# A minibinder for the DUF7793 domain-containing protein

The target is the DUF7793 domain-containing protein from Flavobacteriaceae.

Target sequence: MRRSHENKYAIYLITEELMHIIYKKDLSIDLKVAQVVVRDRMKLQNGREMPVLCDIRSVRKVNKQARDYLALEGSQWITALAFLIDPPVTDVISSIYVSTQAQSMPTQSFTDKSEALAFLKQHGQL

Starting design, a minibinder of 82 residues: NNEEEEEDLELDMEDFAKLIKKMSPEQLQVLAENFPELSDVAEEQARGKFKGFSEAQRAALEQKEVKEGLSLILFVANFIMQ

Predicted structure:
């Protein structure tokens, strides 16, 4: 059973049915990058839905085509999503809150990995 | 081919305006503290007067680092504010 993978853009680790994706340093995510990252994530998942810890602290920017792809096709097989991201972006994001609504994929951002993992454990295995 | 990776500099102003319109006055203050280039927009929205980015307001967002940070905010916020 394969539990890790690395490509040009990211490192993937599966631990206790949780997918941890760590984007590499100074990465600009366009559609091509997003497609490769999703392809390799799903290949490693091997037909299994999982919560995802998505470490984007090293990502420089994400263009519109990539954002749209990741939100639609790129979210397949994700049961819950936690972002690890640094200030100042996390300060803005943490000030933002979601009005009550049904979500098929619970999502939140964190600066603290332990809090992100707790969120994923609570929501990702339903 | 320039060495500038700003073809996505066409920061999706429609999506960003939608985000701004959902933010509370307190959230707008945090936005403006971290992105002073948005102070005018944040103030307008806090008073209920923001209708979209003017040409001058778009020009204030031309710095590469500002666009990059905003692209990350848009990326994450789309999943959270859905």
């Amino acid at each position: 059973m394969r539990r890790s993978h690395e490509n040009k853009y990211a490192i993937y680790l599966i631990t206790e049915e949780l997918m941890h994706i760590i984007y590499k340093k100074d990465l600009s995510i366009d559609l091509k990058v997003a497609q490769v990252v999703v392809r390799d994530r799903m290949k490693l998942q091997n037909g299994r839905e999982m919560p995802v810890l998505c470490d984007i602290r090293s990502v420089r920017k994400v263009n519109k085509q990539a954002r749209d792809y990741l939100a639609l096709e790129g979210s397949q097989w994700i049961t819950a999503l936690a972002f690890l991201i640094d200030p100042p972006v996390t300060d803005v994001i943490s000030s933002i809150y979601v009005s009550t609504q049904a979500q098929s994929m619970p999502t939140q951002s964190f600066t603290d990995k332990s809090e992100a993992l707790a969120f994923l454990k609570q929501h990702g295995q339903l | 081919n320039n060495e500038e990776e700003e073809e996505d500099l066409e920061l999706d102003m429609e999506d960003f305006a939608k985000l701004i319109k959902k933010m509370s006055p307190e959230q707008l203050q945090v936005l403006a503290e971290n992105f002073p280039e948005l102070s005018d927009v944040a103030e307008e929205q806090a008073r209920g007067k923001f209708k979209g980015f003017s040409e001058a307001q778009r020009a204030a967002l031309e710095q590469k680092e500002v666009k990059e940070g905003l692209s990350l905010i848009l990326f994450v916020a789309n999943f959270i504010m859905q």

All structures and all changes in binding described here were predicted by computation; none was measured.

1. The first design carried M23I/A77L, one change in the loop after helix 1 and one in helix 5. It was predicted to bind about as well as the starting design, which stayed the incumbent. Met23 had only grazed the target's Val92, and Ala77 its Ile93; the new Ile23 and Leu77 both rested against the target's Ile96. Meanwhile the binder's Gln27 lost its contact with the target's Ser95, which may have offset the added hydrophobic contact.

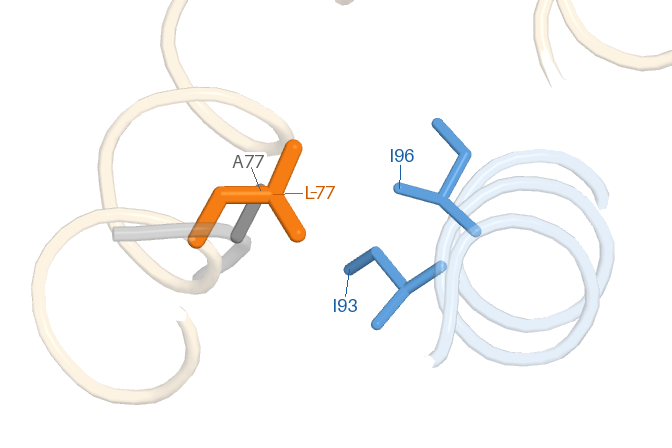
A77L in close-up, with the old side chain gray, the new one orange and the target's Ile93 and Ile96 blue. The close-ups each come from a single predicted structure, whose polar contacts are dashed; the discussion ignores those that don't recur across predictions.

2. Next came L72D, in helix 5. It was predicted to destabilize the complex severely, so the incumbent was kept. Leu72 had lain against the target's Lys61 and Val89. The model found no reliable placement for the Asp72 variant, so its contacts cannot be read. A likely reason is that a charged side chain suits a place beside Val89 poorly.

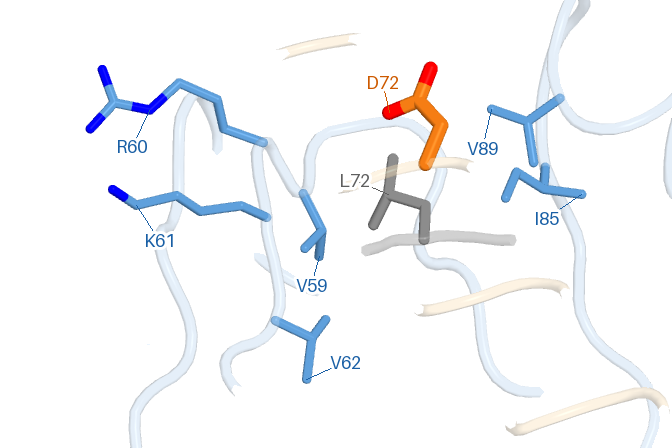
L72D laid onto the earlier design's pose, near the target's Val59, Arg60, Lys61, Val62, Ile85 and Val89.

3. E3R/D8A altered two residues of helix 1. In silico this design outperformed the incumbent and replaced it. Position 3 had no lasting contact with the target before or after, while Ala8 gave up Asp8's contact with the target's Asn63. Elsewhere, the binder's Asp15 now touched the target's Lys64, Ser71 touched Lys61, and Asn78 hydrogen-bonded to Asp68; Glu68 let go of Lys61. These contacts do not show which change helped.

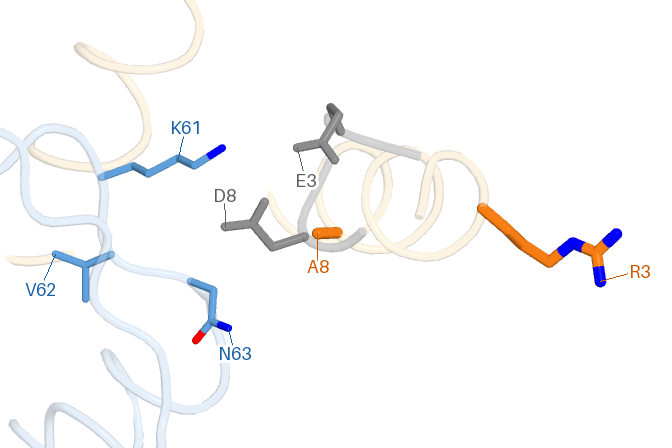
D8A and E3R in close-up, with the target's Lys61, Val62 and Asn63.

4. F75L, in helix 5, was tried alone. It was predicted to bind more tightly, and Leu75 was carried forward. Phe75 had reached the target's Ile56, Val62, Arg67, Leu70 and Phe83; Leu75 kept only Val62, Arg67 and Leu70. Fewer contacts do not explain a gain, though a smaller hydrophobic side chain may simply fit this site with less crowding.

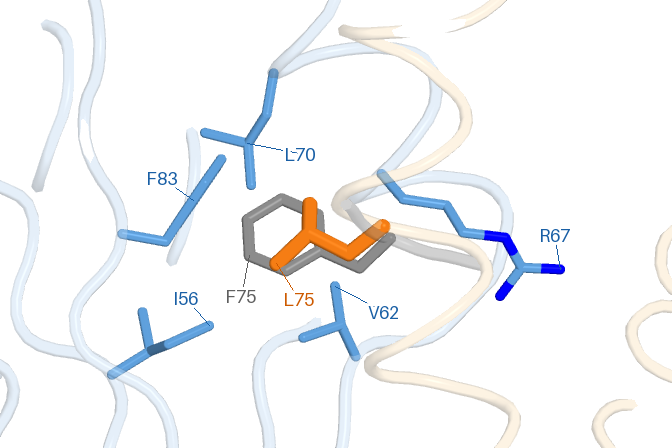
F75L in close-up, with the target's Ile56, Val62, Arg67, Leu70 and Phe83.

5. N78R changed another helix 5 residue. The prediction was a much weaker complex, and the incumbent stood. Asn78's side chain had hydrogen-bonded to the backbone of the target's Arg67 and to Asp68, and had also touched Ala71. Arg78 could not be placed with confidence. Perhaps the site favors a compact polar side chain over a long, charged one.

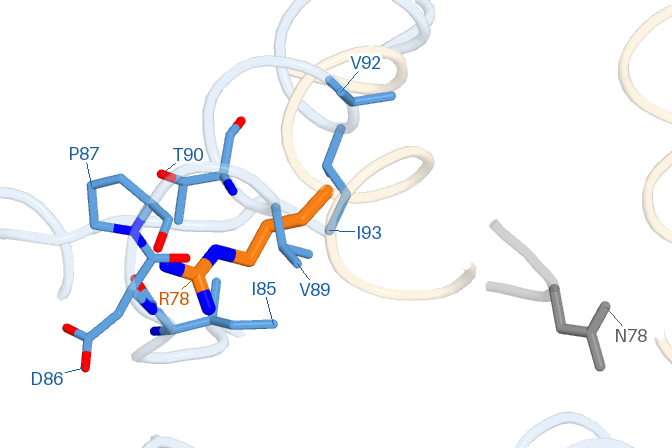
N78R laid onto the earlier design's pose, near the target's Ile85, Asp86, Pro87, Val89, Thr90, Val92 and Ile93.

6. I73L exchanged one hydrophobic residue of helix 5 for another. Predicted binding was essentially unchanged, and Ile73 was retained. Leu73 held on to the target's Val89 and Val92 and added Ile93. Around it, the binder's Gln27 gained a hydrogen bond to Ser99, Val30 met Val92 and Phe35 met Val89, but Asn78 lost its hydrogen bonds to Arg67 and Asp68. The similar size and greasiness of the two side chains probably account for the near tie.

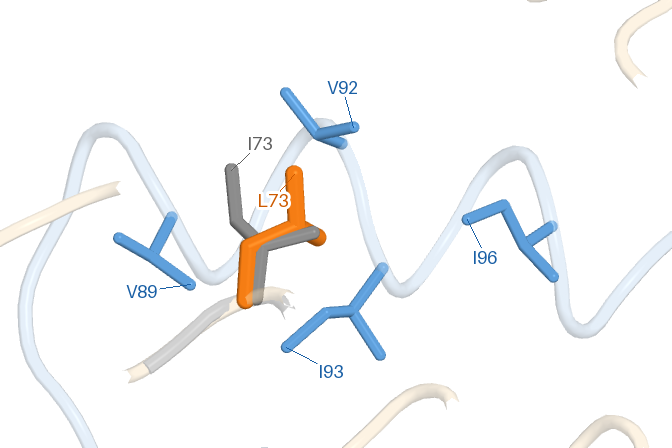
I73L in close-up, with the target's Val89, Val92, Ile93 and Ile96.

7. R3E/L11D/E62R combined two changes in helix 1 with one in helix 4. This design performed on a par with the incumbent in silico and was not adopted. Positions 3 and 62 made no lasting contact with the target in either version. Leu11 had touched the target's Lys64, and Asp11 still did; its negative charge plausibly suits that lysine. Two small gains, Gln27 to the target's Ser99 and Ile80 to its Thr100, brought no visible benefit.

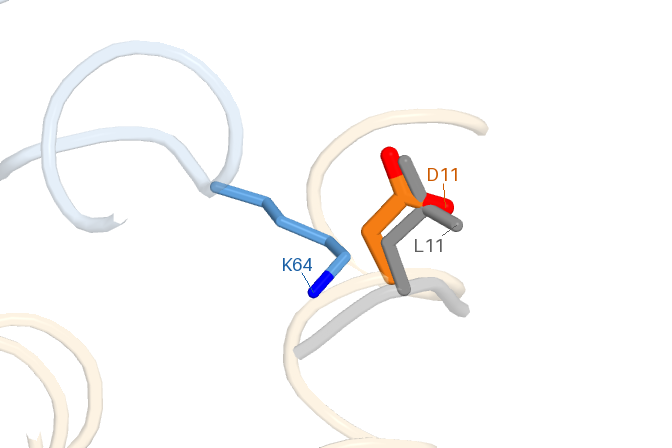
L11D in close-up, with the target's Lys64.

8. L19Q/L31Q/N78L touched helices 1, 2 and 5. It was predicted to bind far more weakly, leaving the incumbent in place. Leu19 had brushed the target's Ile96, Leu31 had covered Val92, and Asn78 had made its hydrogen bonds to Arg67 and Asp68. None of the new side chains had a dependable position. The design swapped polarity the wrong way at all three sites, a plausible cause, but the changes cannot be separated.

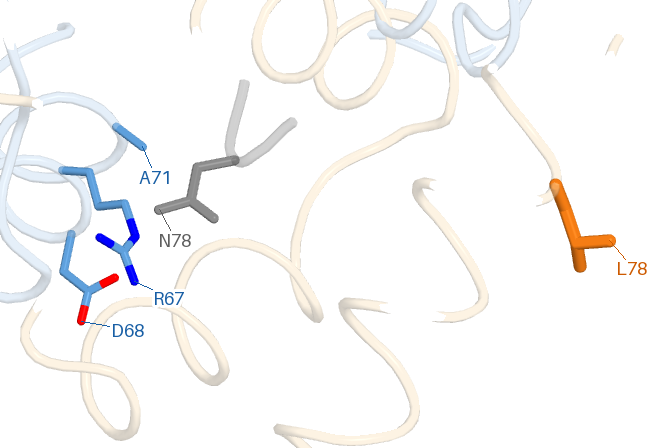
N78L laid onto the earlier design's pose, near the target's Arg67, Asp68 and Ala71.

9. Q27Y/N34Y placed two tyrosines in helix 2. The result in silico was a large loss, and both changes were dropped. Gln27 had hydrogen-bonded to the backbone of the target's Ser95 and touched Ile96; Tyr27 kept only a contact with Ser95. Tyr34 stayed against Pro88 but lost Val92. The binder's Leu11, Phe35 and Ser71 also lost contacts with Lys64, Val92 and Lys61, respectively, while Met23 gained Ile96. The bulk of the two aromatic rings may have disturbed the fit.

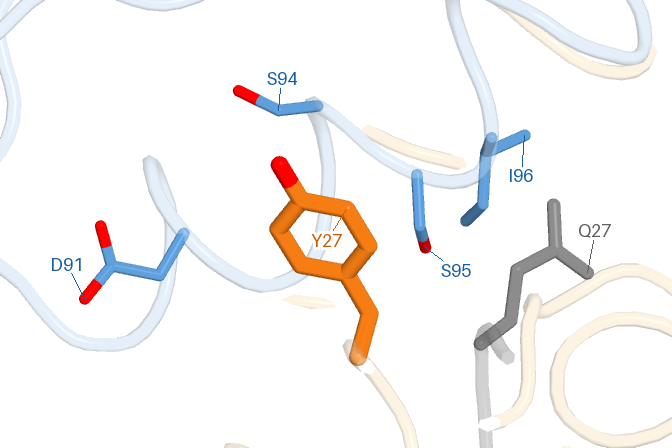
Q27Y in close-up, with the target's Asp91, Ser94, Ser95 and Ile96.

10. D15S/L75E/I80M joined one helix 1 change to two in helix 5. It was predicted to destabilize the complex strongly, and the incumbent remained. Asp15 had formed salt bridges with the target's Lys64 and Arg67, despite having Asp68 close by; Leu75 had sat against Val62, Arg67 and Leu70, and Ile80 against Tyr97 and Thr107. The replacements had no trustworthy placement. Losing Asp15's negative charge may have contributed, though the blame cannot be divided.

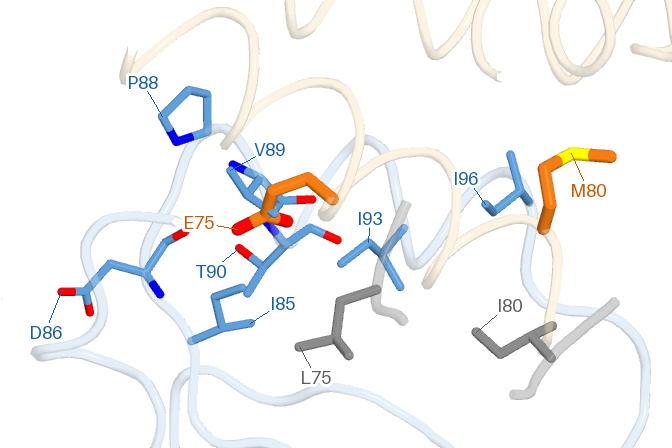
I80M and L75E laid onto the earlier design's pose, near the target's Ile85, Asp86, Pro88, Val89, Thr90, Ile93 and Ile96.

11. V30N/L72W/L75D altered helix 2 once and helix 5 twice. Again the design was predicted to bind much more weakly and was set aside. Val30 had met the target's Ser95, Leu72 its Ile85, and Leu75 its Val62, Arg67 and Leu70. No new contacts could be read with any certainty. A charge at position 75, beside Val62 and Leu70, is one plausible culprit among three changes.

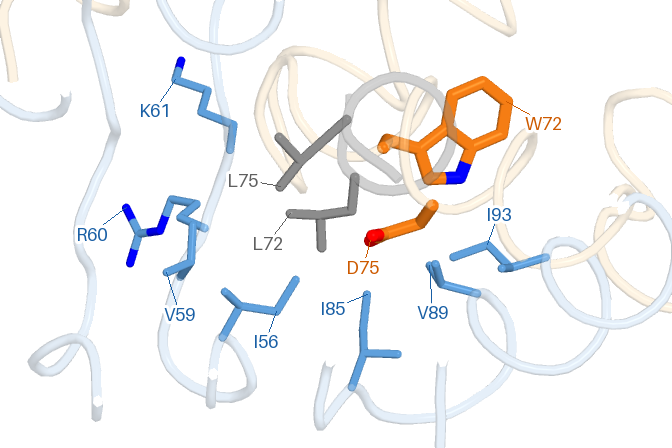
L75D and L72W laid onto the earlier design's pose, near the target's Ile56, Val59, Arg60, Lys61, Ile85, Val89 and Ile93.

12. Q27L/L72E paired a helix 2 change with one in helix 5. It underperformed the incumbent by a wide margin in silico, so neither was kept. Leu27 could not replace the side-chain hydrogen bond from Gln27 to the backbone of the target's Ser95, and Glu72 put a charge where Leu72 had met Ile85. Either loss might matter, but the model gave no firm pose to tell them apart.

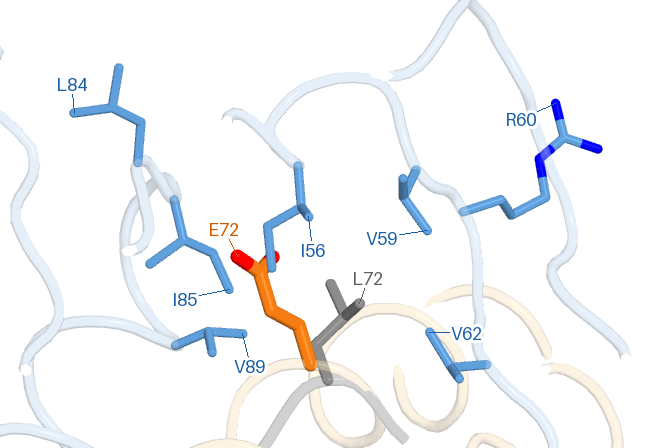
L72E laid onto the earlier design's pose, near the target's Ile56, Val59, Arg60, Val62, Leu84, Ile85 and Val89.

13. S24T was a small change in the loop after helix 1. Predicted binding barely moved, and Ser24 stayed. Neither residue had a lasting contact with the target, which fits the neutral result. The binder's Leu19 did gain Ile96, and Gln27 a hydrogen bond to Ser99.

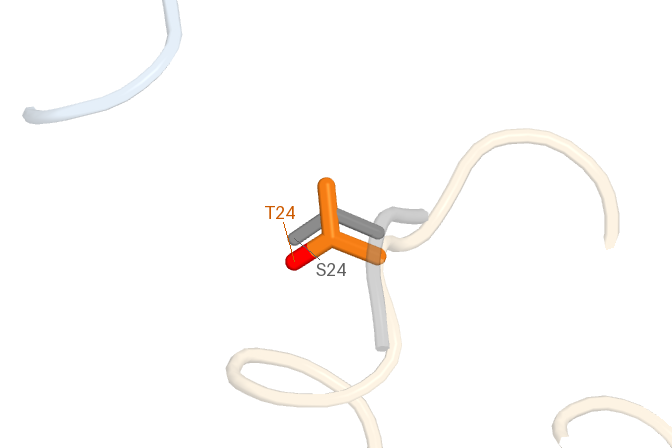
S24T in close-up; no target residue lies near enough to be drawn.

14. N34L/K64D changed helix 2 and helix 5. The design was predicted to bind more weakly, and the incumbent was kept. Leu34 touched the target's Pro88 and Val92 just as Asn34 had, and the binder's residue 64 had no lasting contact as either Lys or Asp. Nearby, however, Leu31 lost Val92 and Phe35 lost Pro88. Those losses may reflect a slightly poorer fit, but they do not single out either change.

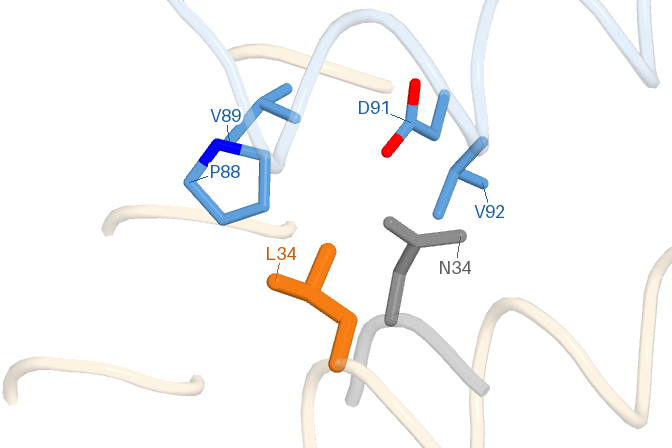
N34L in close-up, with the target's Pro88, Val89, Asp91 and Val92.

15. V30S/I73M also spanned helices 2 and 5. It underperformed in silico and was not carried forward. Ser30 gained hydrogen bonds to the backbone of the target's Asp91 and Val92 and a contact with Val92, but lost Ser95. Met73 exchanged Val89 for Ile93, and Leu75 exchanged Val62 for Phe83. The new hydrogen bonds evidently did not make up the difference; why is not clear from the contacts.

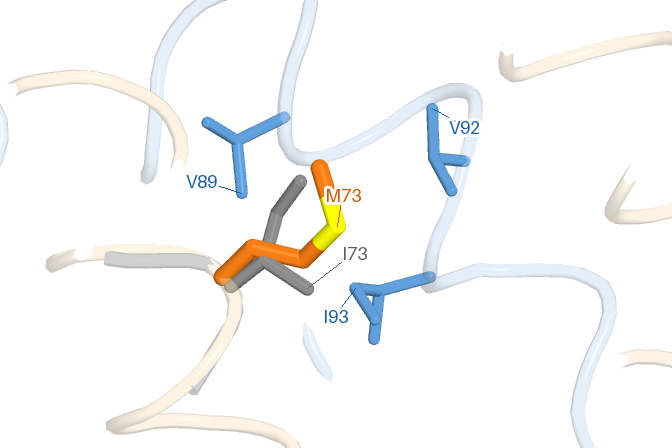
I73M in close-up, with the target's Val89, Val92 and Ile93.

16. A8D/L11D/K22M made three changes in helix 1, the first restoring the original Asp8. This design was predicted to stabilize the complex and became the incumbent. Asp8 only skimmed the target's Asn63, Asp11 kept Leu11's contact with Lys64, and position 22 had no lasting contact before or after. Opposite charges at Asp11 and Lys64 may have helped, but L11D had brought no gain in its earlier combination, so the credit remains open.

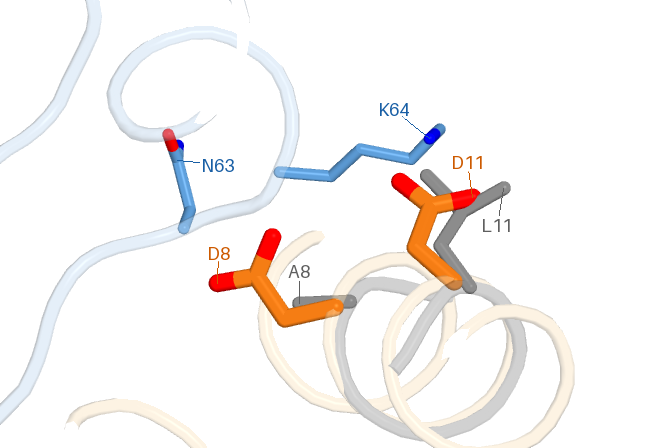
L11D and A8D in close-up, with the target's Asn63 and Lys64.

17. I80S, in helix 5, was tested alone. It was predicted to bind more weakly, and Ile80 was retained. Ile80 had covered the target's Ile96 and Tyr97, while its backbone hydrogen-bonded to Gln103. Ser80 hydrogen-bonded to Tyr97 and still touched it, but lost Ile96 and Gln103. A small polar side chain probably covers this hydrophobic patch less well.

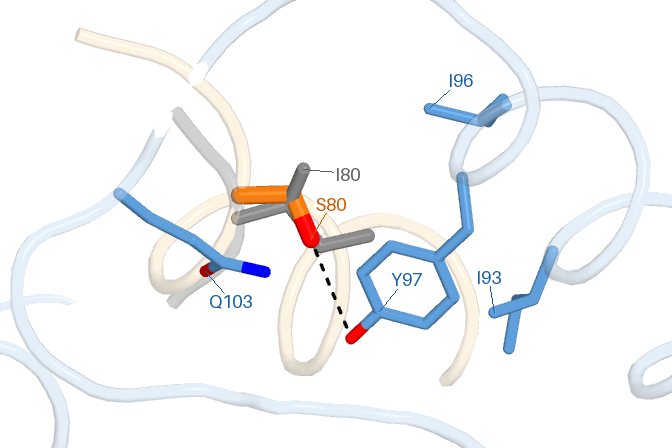
I80S in close-up, with the target's Ile93, Ile96, Tyr97 and Gln103.

The best design overall was therefore the one from paragraph 16. It differs from the starting design by E3R/L11D/K22M/F75L and is predicted to bind far more tightly.

Final design: NNREEEEDLEDDMEDFAKLIKMMSPEQLQVLAENFPELSDVAEEQARGKFKGFSEAQRAALEQKEVKEGLSLILLVANFIMQ

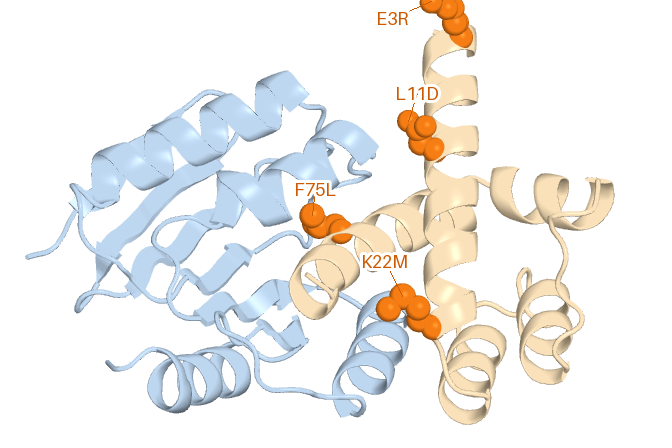
The whole final complex, with the target pale blue, the binder pale orange and the side chains that differ from the start as orange spheres.

## What this target wants from a binder

The predictions favor a helix 5 that is hydrophobic where it meets the target's hydrophobic surface. The clearest evidence comes from changes tested alone: Leu rather than Asp at 72, Leu rather than Phe at 75, and Ile rather than Ser at 80. Position 73 accepts Ile or Leu equally. Position 78 appears to want Asn: Arg failed alone and Leu failed in company, although the hydrogen bonds of Asn78 could vanish without cost when I73L was made.

Helix 2 seems to need Gln27 near the target's Ser95, with Val30, Leu31 and Asn34 alongside. Every replacement tried there did worse, but always in combination, so this lesson is less certain. In helix 1, Asp15 faces the target's Lys64 and Arg67, where a negative charge makes sense; Asp11 is compatible with Lys64 too.

The main things to avoid are charges at positions 72 and 75, although at 75 they were tried only alongside other changes, and bulky tyrosines at 27 and 34, which were tried only together. Position 24 looks tolerant. Positions 3, 8 and 22 changed only in combinations, so their own effects remain unknown.